The starting design is a 91-residue minibinder against ribose 5-phosphate isomerase B from Alphaproteobacteria. Every structure and binding effect described here is predicted, and none has been measured.

Target sequence: MSIFIASDHAGFELKEYLQTQFNLLNLGTHNEESCDYPVFAKKLAIRLKNDDKGILICGTGIGMSIAANRFKNIRAALCFNEEMAKLARQHNDANILVLGARIISPETAKTCVEKFLSTDFEGGRHQRRLELIDI

Starting binder: GEERKERMLAALEAELDREEAAILAEQGENSRQARRTRETQRQFKAALRARVEREGDVLSLEQMRAALRAGLRMYRRRVELNRNREEREEQ

Folding the sequences together gives this model.
Amino acid sequence: MSIFIASDHAGFELKEYLQTQFNLLNLGTHNEESCDYPVFAKKLAIRLKNDDKGILICGTGIGMSIAANRFKNIRAALCFNEEMAKLARQHNDANILVLGARIISPETAKTCVEKFLSTDFEGGRHQRRLELIDI
Amino acid sequence: GEERKERMLAALEAELDREEAAILAEQGENSRQARRTRETQRQFKAALRARVEREGDVLSLEQMRAALRAGLRMYRRRVELNRNREEREEQ
Repeated sequence: MSIFIASDHAGFELKEYLQTQFNLLNLGTHNEESCDYPVFAKKLAIRLKNDDKGILICGTGIGMSIAANRFKNIRAALCFNEEMAKLARQHNDANILVLGARIISPETAKTCVEKFLSTDFEGGRHQRRLELIDI
Repeated sequence: GEERKERMLAALEAELDREEAAILAEQGENSRQARRTRETQRQFKAALRARVEREGDVLSLEQMRAALRAGLRMYRRRVELNRNREEREEQ
């Protein structure tokens, strides 16, 4: 299992902070120069395989969530706290955690990542609902 | 190569050590805060070594240093906010 991370310029500092806290495969951006978040959402989405996980960060997280969810094998979950990150795994089998760097604190972001990476999908009735999403 | 990565790691670890020293100077020896800072340093160094192994042949030292400083800016702000909160709680 590999864990990828990417951000636009708005998420750069938070992405670099999280890289001090976790062993993550960085797909960019690599500096604070203005850039287009969909490029990085795509880069991460096409690299994600099997049981891999991803983390995408922009200013609010909204754009990253929209862009990543355009890919068929992706279930990207925009989360504002650890409970959302847990439920995204447990109920939705999310494979990408999306964070808004201007919305949540670094401490909340760290906790979200910890919970997201440590929580298993529950299966059962939730699997049936995923099958309806994955048309 | 391997030699370039080791030089890069040494330079970046020196950055971490300077940041740790600055934070510890503000926290006082043997405080609860200082213990957390020392624990965090080991985590930082482990993550940094792994990152240099992955990216050290792709990014320059200057690029890696700028990225490390960006992450440390956010870490330092968190440390300062926690210190201020704890000081108010002790008054």

The binder lays its second and third helices against the target helix that includes Phe12 to Gln21. From helix 2, Phe44 and Ala47 rest on target Thr20, Arg51 pairs with target Glu16, and Arg54 reaches the adjoining target loop. From helix 3, Ala67, Ala70, Met74 and Tyr75 cover the target surface around Glu13, Glu16 and Tyr17, while Arg73 and Arg78 add polar contacts.

Each round makes substitutions in the reference, meaning the best binder so far, beginning with this design.

## Round 1: position 73

What does R73L do in helix 3?

Predicted binding is much weaker. Binder Arg73 forms salt bridges with target Glu13 and Glu32, which leucine cannot do. The variant has no reliable placement on the target, suggesting that this charge pairing anchors the helix.

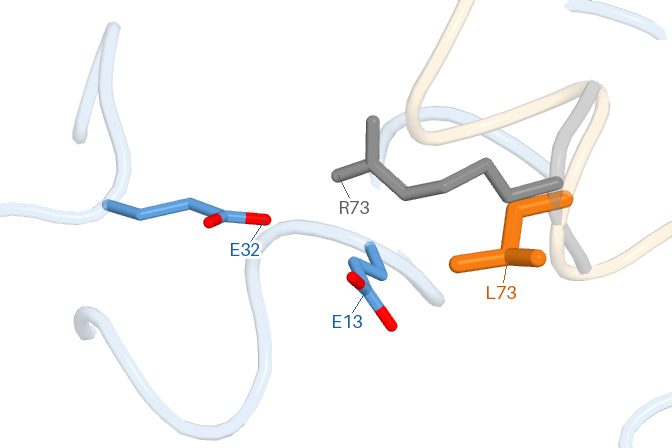
R73L is shown with the old side chain in gray, the new one in orange, and target Glu13 and Glu32 in blue. Each close-up shows one of several predicted models, with close polar atoms joined by dashes; the text follows the consensus of the predictions, so the two can differ.

## Round 2: position 59

How does L59V fare in the loop between helices 2 and 3?

It comes out behind in the prediction. Binder Leu59 leans on target His30, whereas valine makes no lasting contact, probably because it is too short.

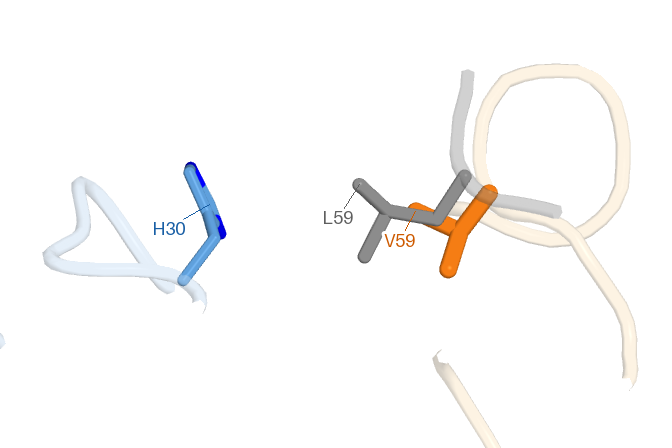
L59V is shown beside target His30.

## Round 3: position 54

What follows from R54L in helix 2?

Computed binding goes down sharply. Binder Arg54 hydrogen-bonds to the target's Asn23 and Leu24 backbone and lies against its Leu25. A leucine side chain cannot donate hydrogen bonds, which may be why the variant's position becomes uncertain.

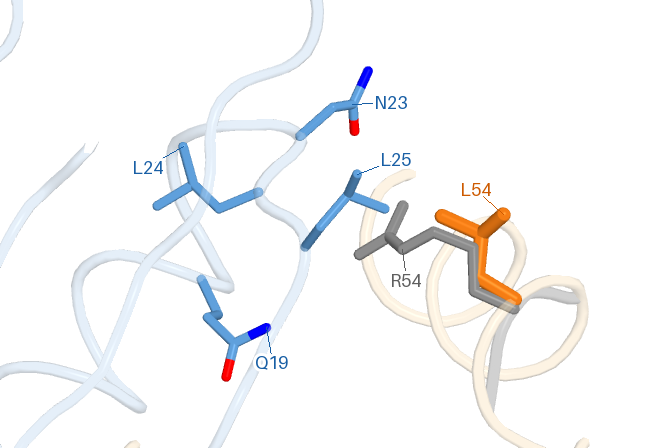
R54L appears with target Asn23, Leu24 and Leu25.

## Round 4: position 40

How does T40F in helix 2 compare?

Predicted binding is stronger, and the variant becomes the reference. Binder Thr40 has no lasting contact, but phenylalanine reaches target Tyr17, Thr20 and Gln21. Its large ring plausibly covers surface that threonine leaves open. Binder Arg78 also gains contact with target Pro106.

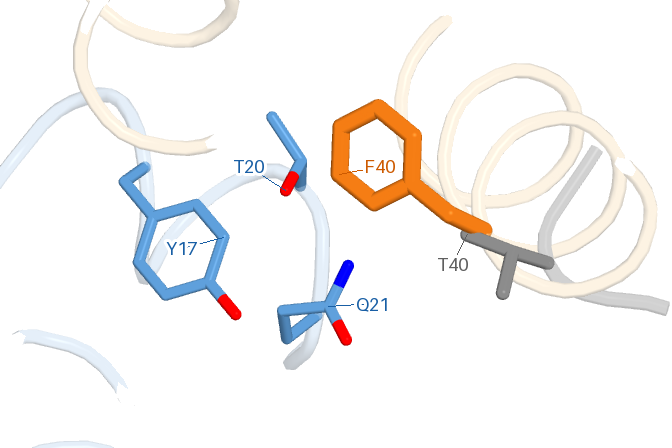
T40F is shown with target Tyr17, Thr20 and Gln21.

## Round 5: position 47

What is the effect of A47L, further along helix 2?

Computed binding goes up, and the substitution is kept. Binder Ala47 touches only target Thr20, while leucine extends to target Gln21, Phe22 and Asn23 too, apparently filling space where the helix ends. Nearby packing shifts: binder Phe40 leaves target Tyr17 and Gln21, and binder Arg78 trades packing on target Pro106 for Tyr17.

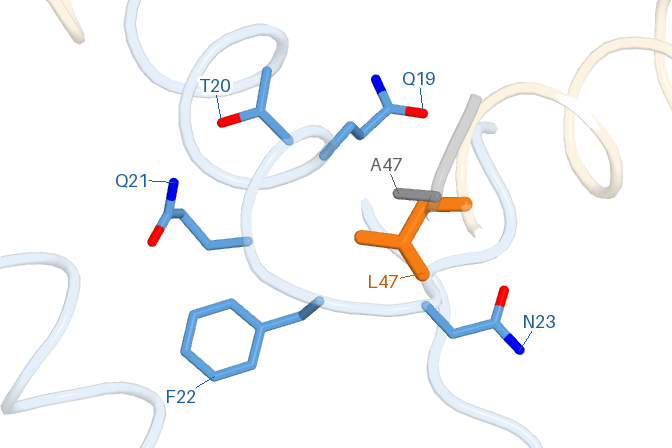
A47L appears with target Thr20, Gln21, Phe22 and Asn23.

## Round 6: position 51

Where does R51Q in helix 2 leave the design?

It falls far behind in the prediction. Binder Arg51 makes a salt bridge to target Glu16 and a hydrogen bond to target Gln19. With glutamine, no dependable bound arrangement emerges. Polarity alone seems a poor replacement for arginine's charge and reach.

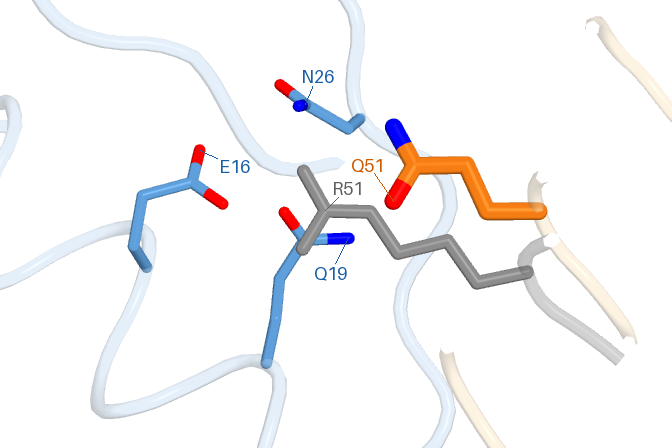
R51Q is shown near target Glu16, Gln19 and Asn26.

## Round 7: position 78

What happens with R78L in helix 3?

Predicted binding is stronger, so leucine joins the reference. Binder Arg78 hydrogen-bonds to target Tyr17 but sits against target Lys110, another positive charge. Leucine instead settles on target Tyr17, Pro106 and Glu107, and binder Phe40 regains target Tyr17. Nonpolar packing and relief from repulsion probably outweigh the lost hydrogen bond.

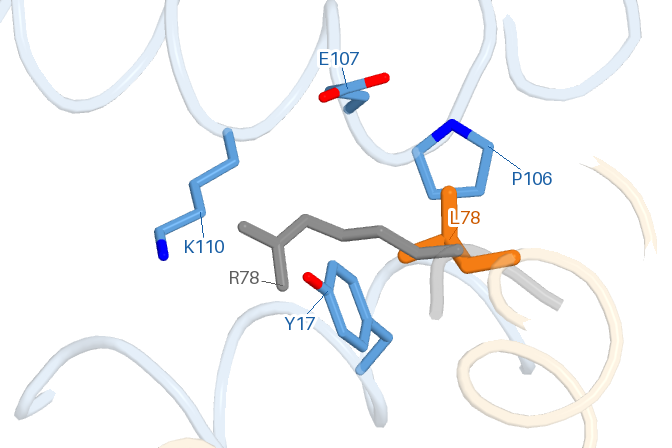
R78L appears among target Tyr17, Pro106, Glu107 and Lys110.

## Round 8: positions 40 and 78

How do F40Y and L78K fare together?

Computed binding goes down, and neither is kept. Binder Tyr40 hydrogen-bonds to target Thr20 and touches target Gln21. Binder Lys78 forms a salt bridge with target Glu107, but leaves target Pro106 and brings positive charge back near target Lys110. Both positions lose target Tyr17. The new polar bonds may not repay these costs, though neither substitution can be blamed individually.

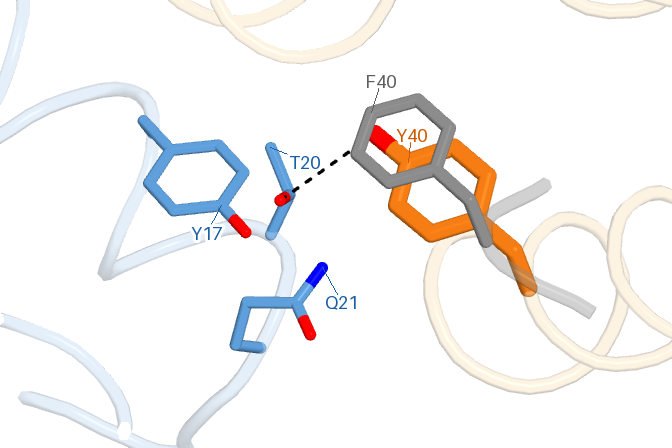
F40Y is shown with target Tyr17, Thr20 and Gln21.

## Round 9: positions 59 and 73

What does pairing L59V with R73K do?

The pair comes out behind in the prediction. Binder Val59 only grazes target His30, where leucine sits steadily. Binder Lys73 retains arginine's salt bridge to target Glu13 but misses Glu32, while binder Phe40 picks up target Gln21. Since L59V alone lowers computed binding, lysine's share of the loss is unclear.

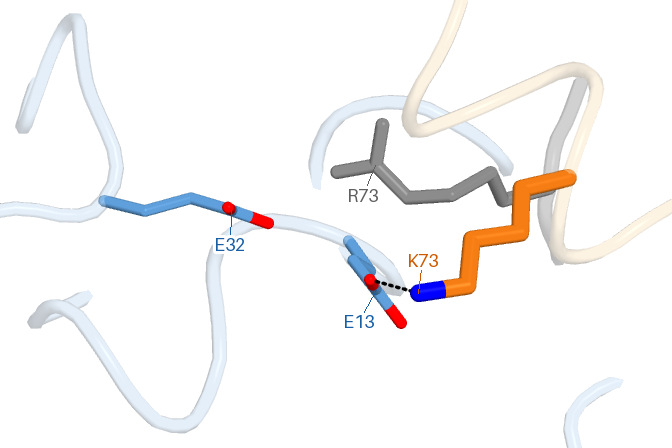
R73K appears beside target Glu13 and Glu32.

## Round 10: position 55

How does the design respond to E55L in helix 2?

Predicted binding is far weaker, and the variant cannot be placed with confidence. Binder Glu55 merely brushes target Gln19 and Asn26, so its contacts do not explain a loss this large.

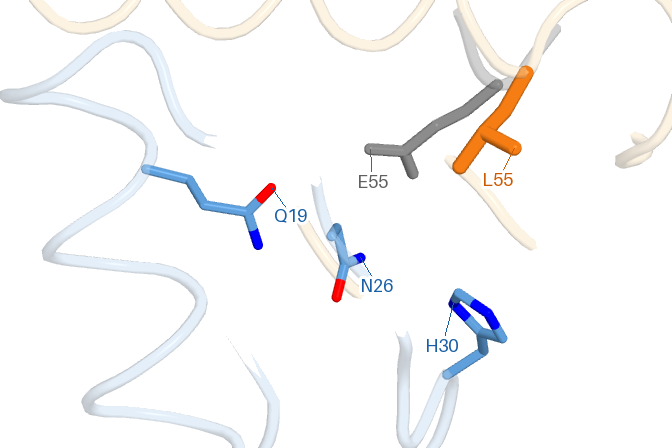
E55L is laid onto the earlier design's pose, near target Gln19, Asn26 and His30.

## Round 11: positions 28 and 82

What comes of G28P in a loop together with N82Q in helix 3?

The pair comes out ahead in the prediction, and both carry forward. Binder position 28 has no lasting target contact before or after. Binder Gln82 just reaches target Glu107, where asparagine has no steady partner, and binder Phe40 loses target Thr20. These contacts hardly explain the gain. Proline may stiffen the loop, but the substitutions are not tested separately.

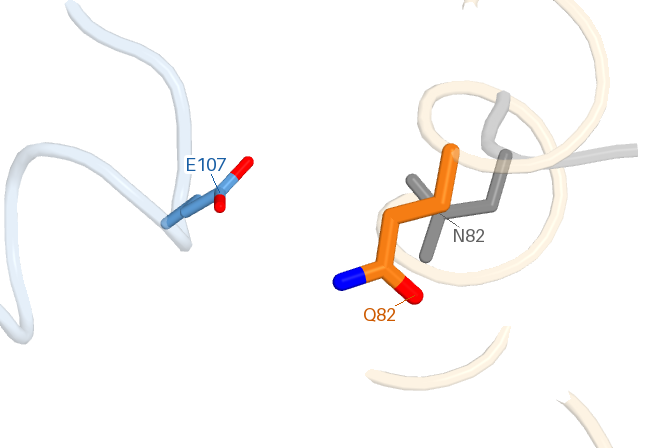
N82Q is shown beside target Glu107.

## Round 12: positions 51 and 67

What results from combining R51L and A67M?

Computed binding goes down steeply, leaving no trustworthy bound structure. In the reference, binder Arg51 pairs with target Glu16 and touches target Gln19, while binder Ala67 rests on that same glutamate. Leucine removes the charge, and methionine may crowd the site. R51Q suggests that losing arginine could be enough, so methionine's effect remains unknown.

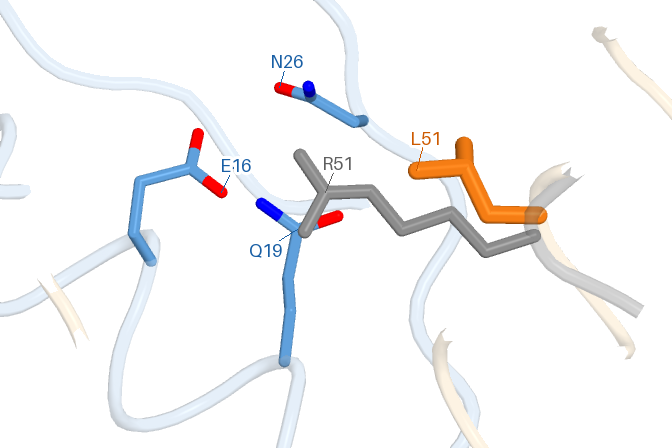
R51L is laid onto the earlier design's pose, with target Glu16, Gln19 and Asn26.

## Round 13: position 70

What does A70N do in helix 3?

Predicted binding is much weaker. Binder Ala70 tucks its methyl group among target Phe12, Glu13 and Glu16. The asparagine variant finds no convincing fit, probably because a larger, polar side chain is hard to bury at such close quarters.

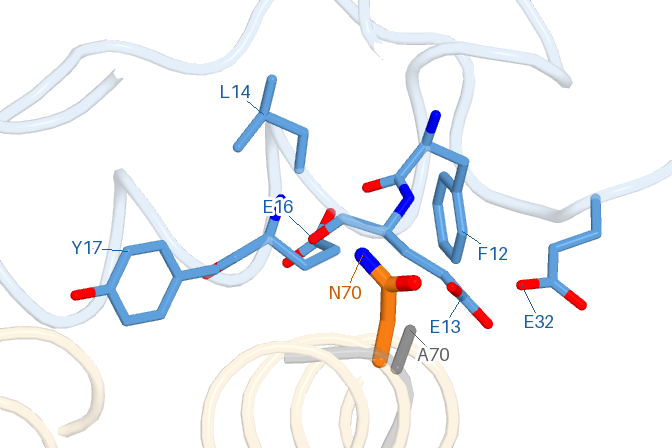
A70N is laid onto the earlier design's pose, among target Phe12, Glu13 and Glu16.

## Round 14: position 71

How does the neighboring substitution G71R fare?

It comes out far behind in the prediction. Binder Gly71 skims target Glu13, Glu16 and Tyr17. Arginine forms a salt bridge with target Glu16, hydrogen-bonds to its backbone and touches target Thr20. Binder Gln63, Ala66 and Arg77 also gain contacts, but binder Phe40 loses target Tyr17, and binder Leu47 loses target Gln21 and Phe22. The added bulk seems to shift the binder at the expense of helix 2's packing.

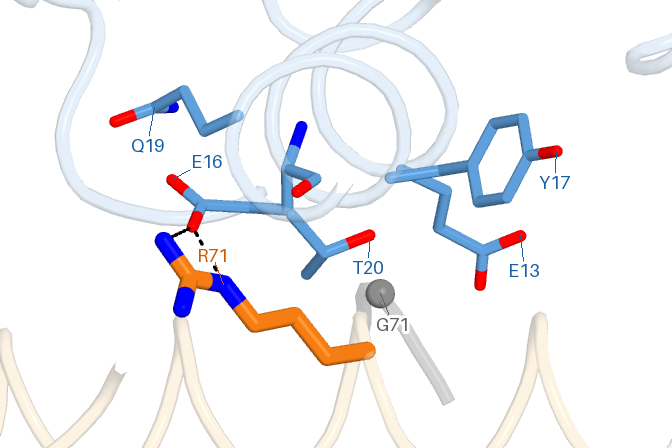
G71R appears with target Glu13, Glu16, Tyr17 and Thr20.

## Round 15: positions 47 and 78

What happens when L47R accompanies L78E?

Predicted binding is essentially unchanged, and the reference keeps its leucines. Binder Arg47 leaves target Thr20 but still lies along Gln21, Phe22 and Asn23, adding a hydrogen bond to the Gln21 backbone. Binder Glu78 stays on target Pro106 and Glu107 and hydrogen-bonds to the latter's backbone, despite their like charges. Binder Arg54 loses its hydrogen bond to target Asn23, and binder Arg85 its salt bridge to target Glu107. Gains and losses may cancel.

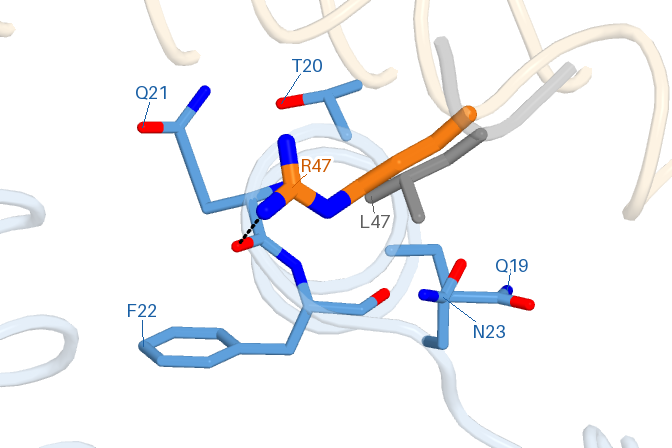
L47R is shown with target Thr20, Gln21, Phe22 and Asn23.

## Round 16: position 55

What is the effect of E55G in helix 2?

Computed binding goes down by a wide margin. Glycine gives up glutamate's faint contact with target Gln19 and Asn26, while binder Asp57 engages target Asn26 and binder Phe40 regains target Thr20. Contacts again leave the loss unexplained. Since helix-friendly leucine also fares poorly here, glutamate's charge may matter, perhaps by supporting the binder's own structure.

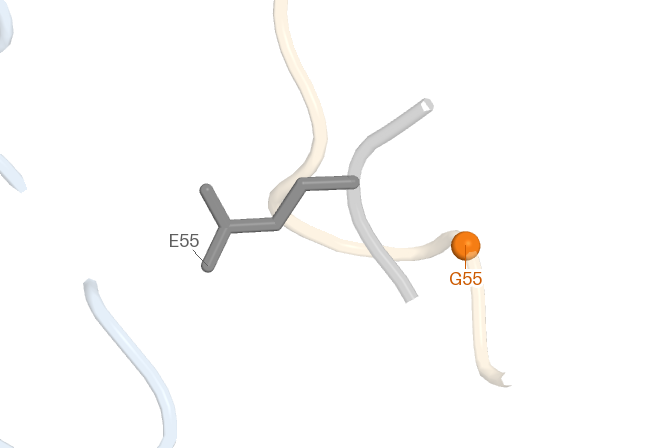
E55G is shown with the old binder laid onto the new pose and no target residue close enough to draw.

## The resulting design

The best design carries G28P, T40F, A47L, R78L and N82Q. Its predicted binding is much stronger than that of the starting design, and its interface is modelled with confidence.

Final binder: GEERKERMLAALEAELDREEAAILAEQPENSRQARRTREFQRQFKALLRARVEREGDVLSLEQMRAALRAGLRMYRRLVELQRNREEREEQ

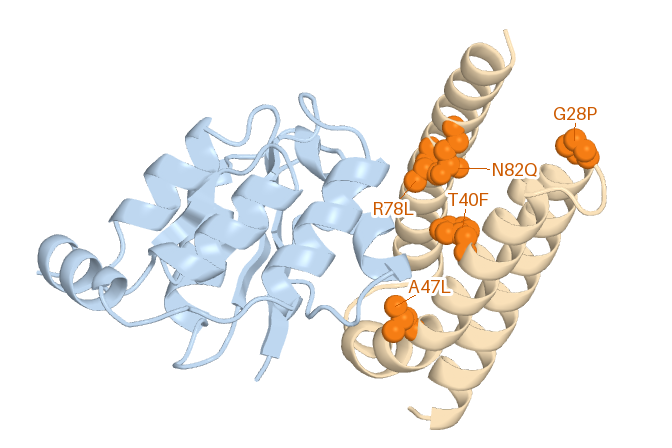
The whole final complex shows the target in pale blue, the binder in pale orange, and side chains that differ from the start as orange spheres.

The predictions favor arginine at binder positions 51, 54 and 73, facing the target's Glu16, its Asn23 to Leu25 loop, and its Glu13 and Glu32, respectively. They also favor sizable nonpolar side chains: phenylalanine at 40 on target Tyr17, and leucines at 47 over the end of the target helix, at 59 on target His30 and at 78 on target Pro106. Charged residues that preserve most of the packing at 47 and 78 are tolerated as a pair, without gain. Binder Gln43, Phe44, Met74, Tyr75 and Arg85 also line the interface, though alternatives there are untested.

Where helix 3 runs close to the target, the predictions favor small residues, namely binder Ala70 and Gly71. They argue against adding bulk there, removing the charge of the anchoring arginines, shortening binder Leu59, placing positive charge at 78 beside target Lys110, or exchanging binder Glu55 for leucine or glycine.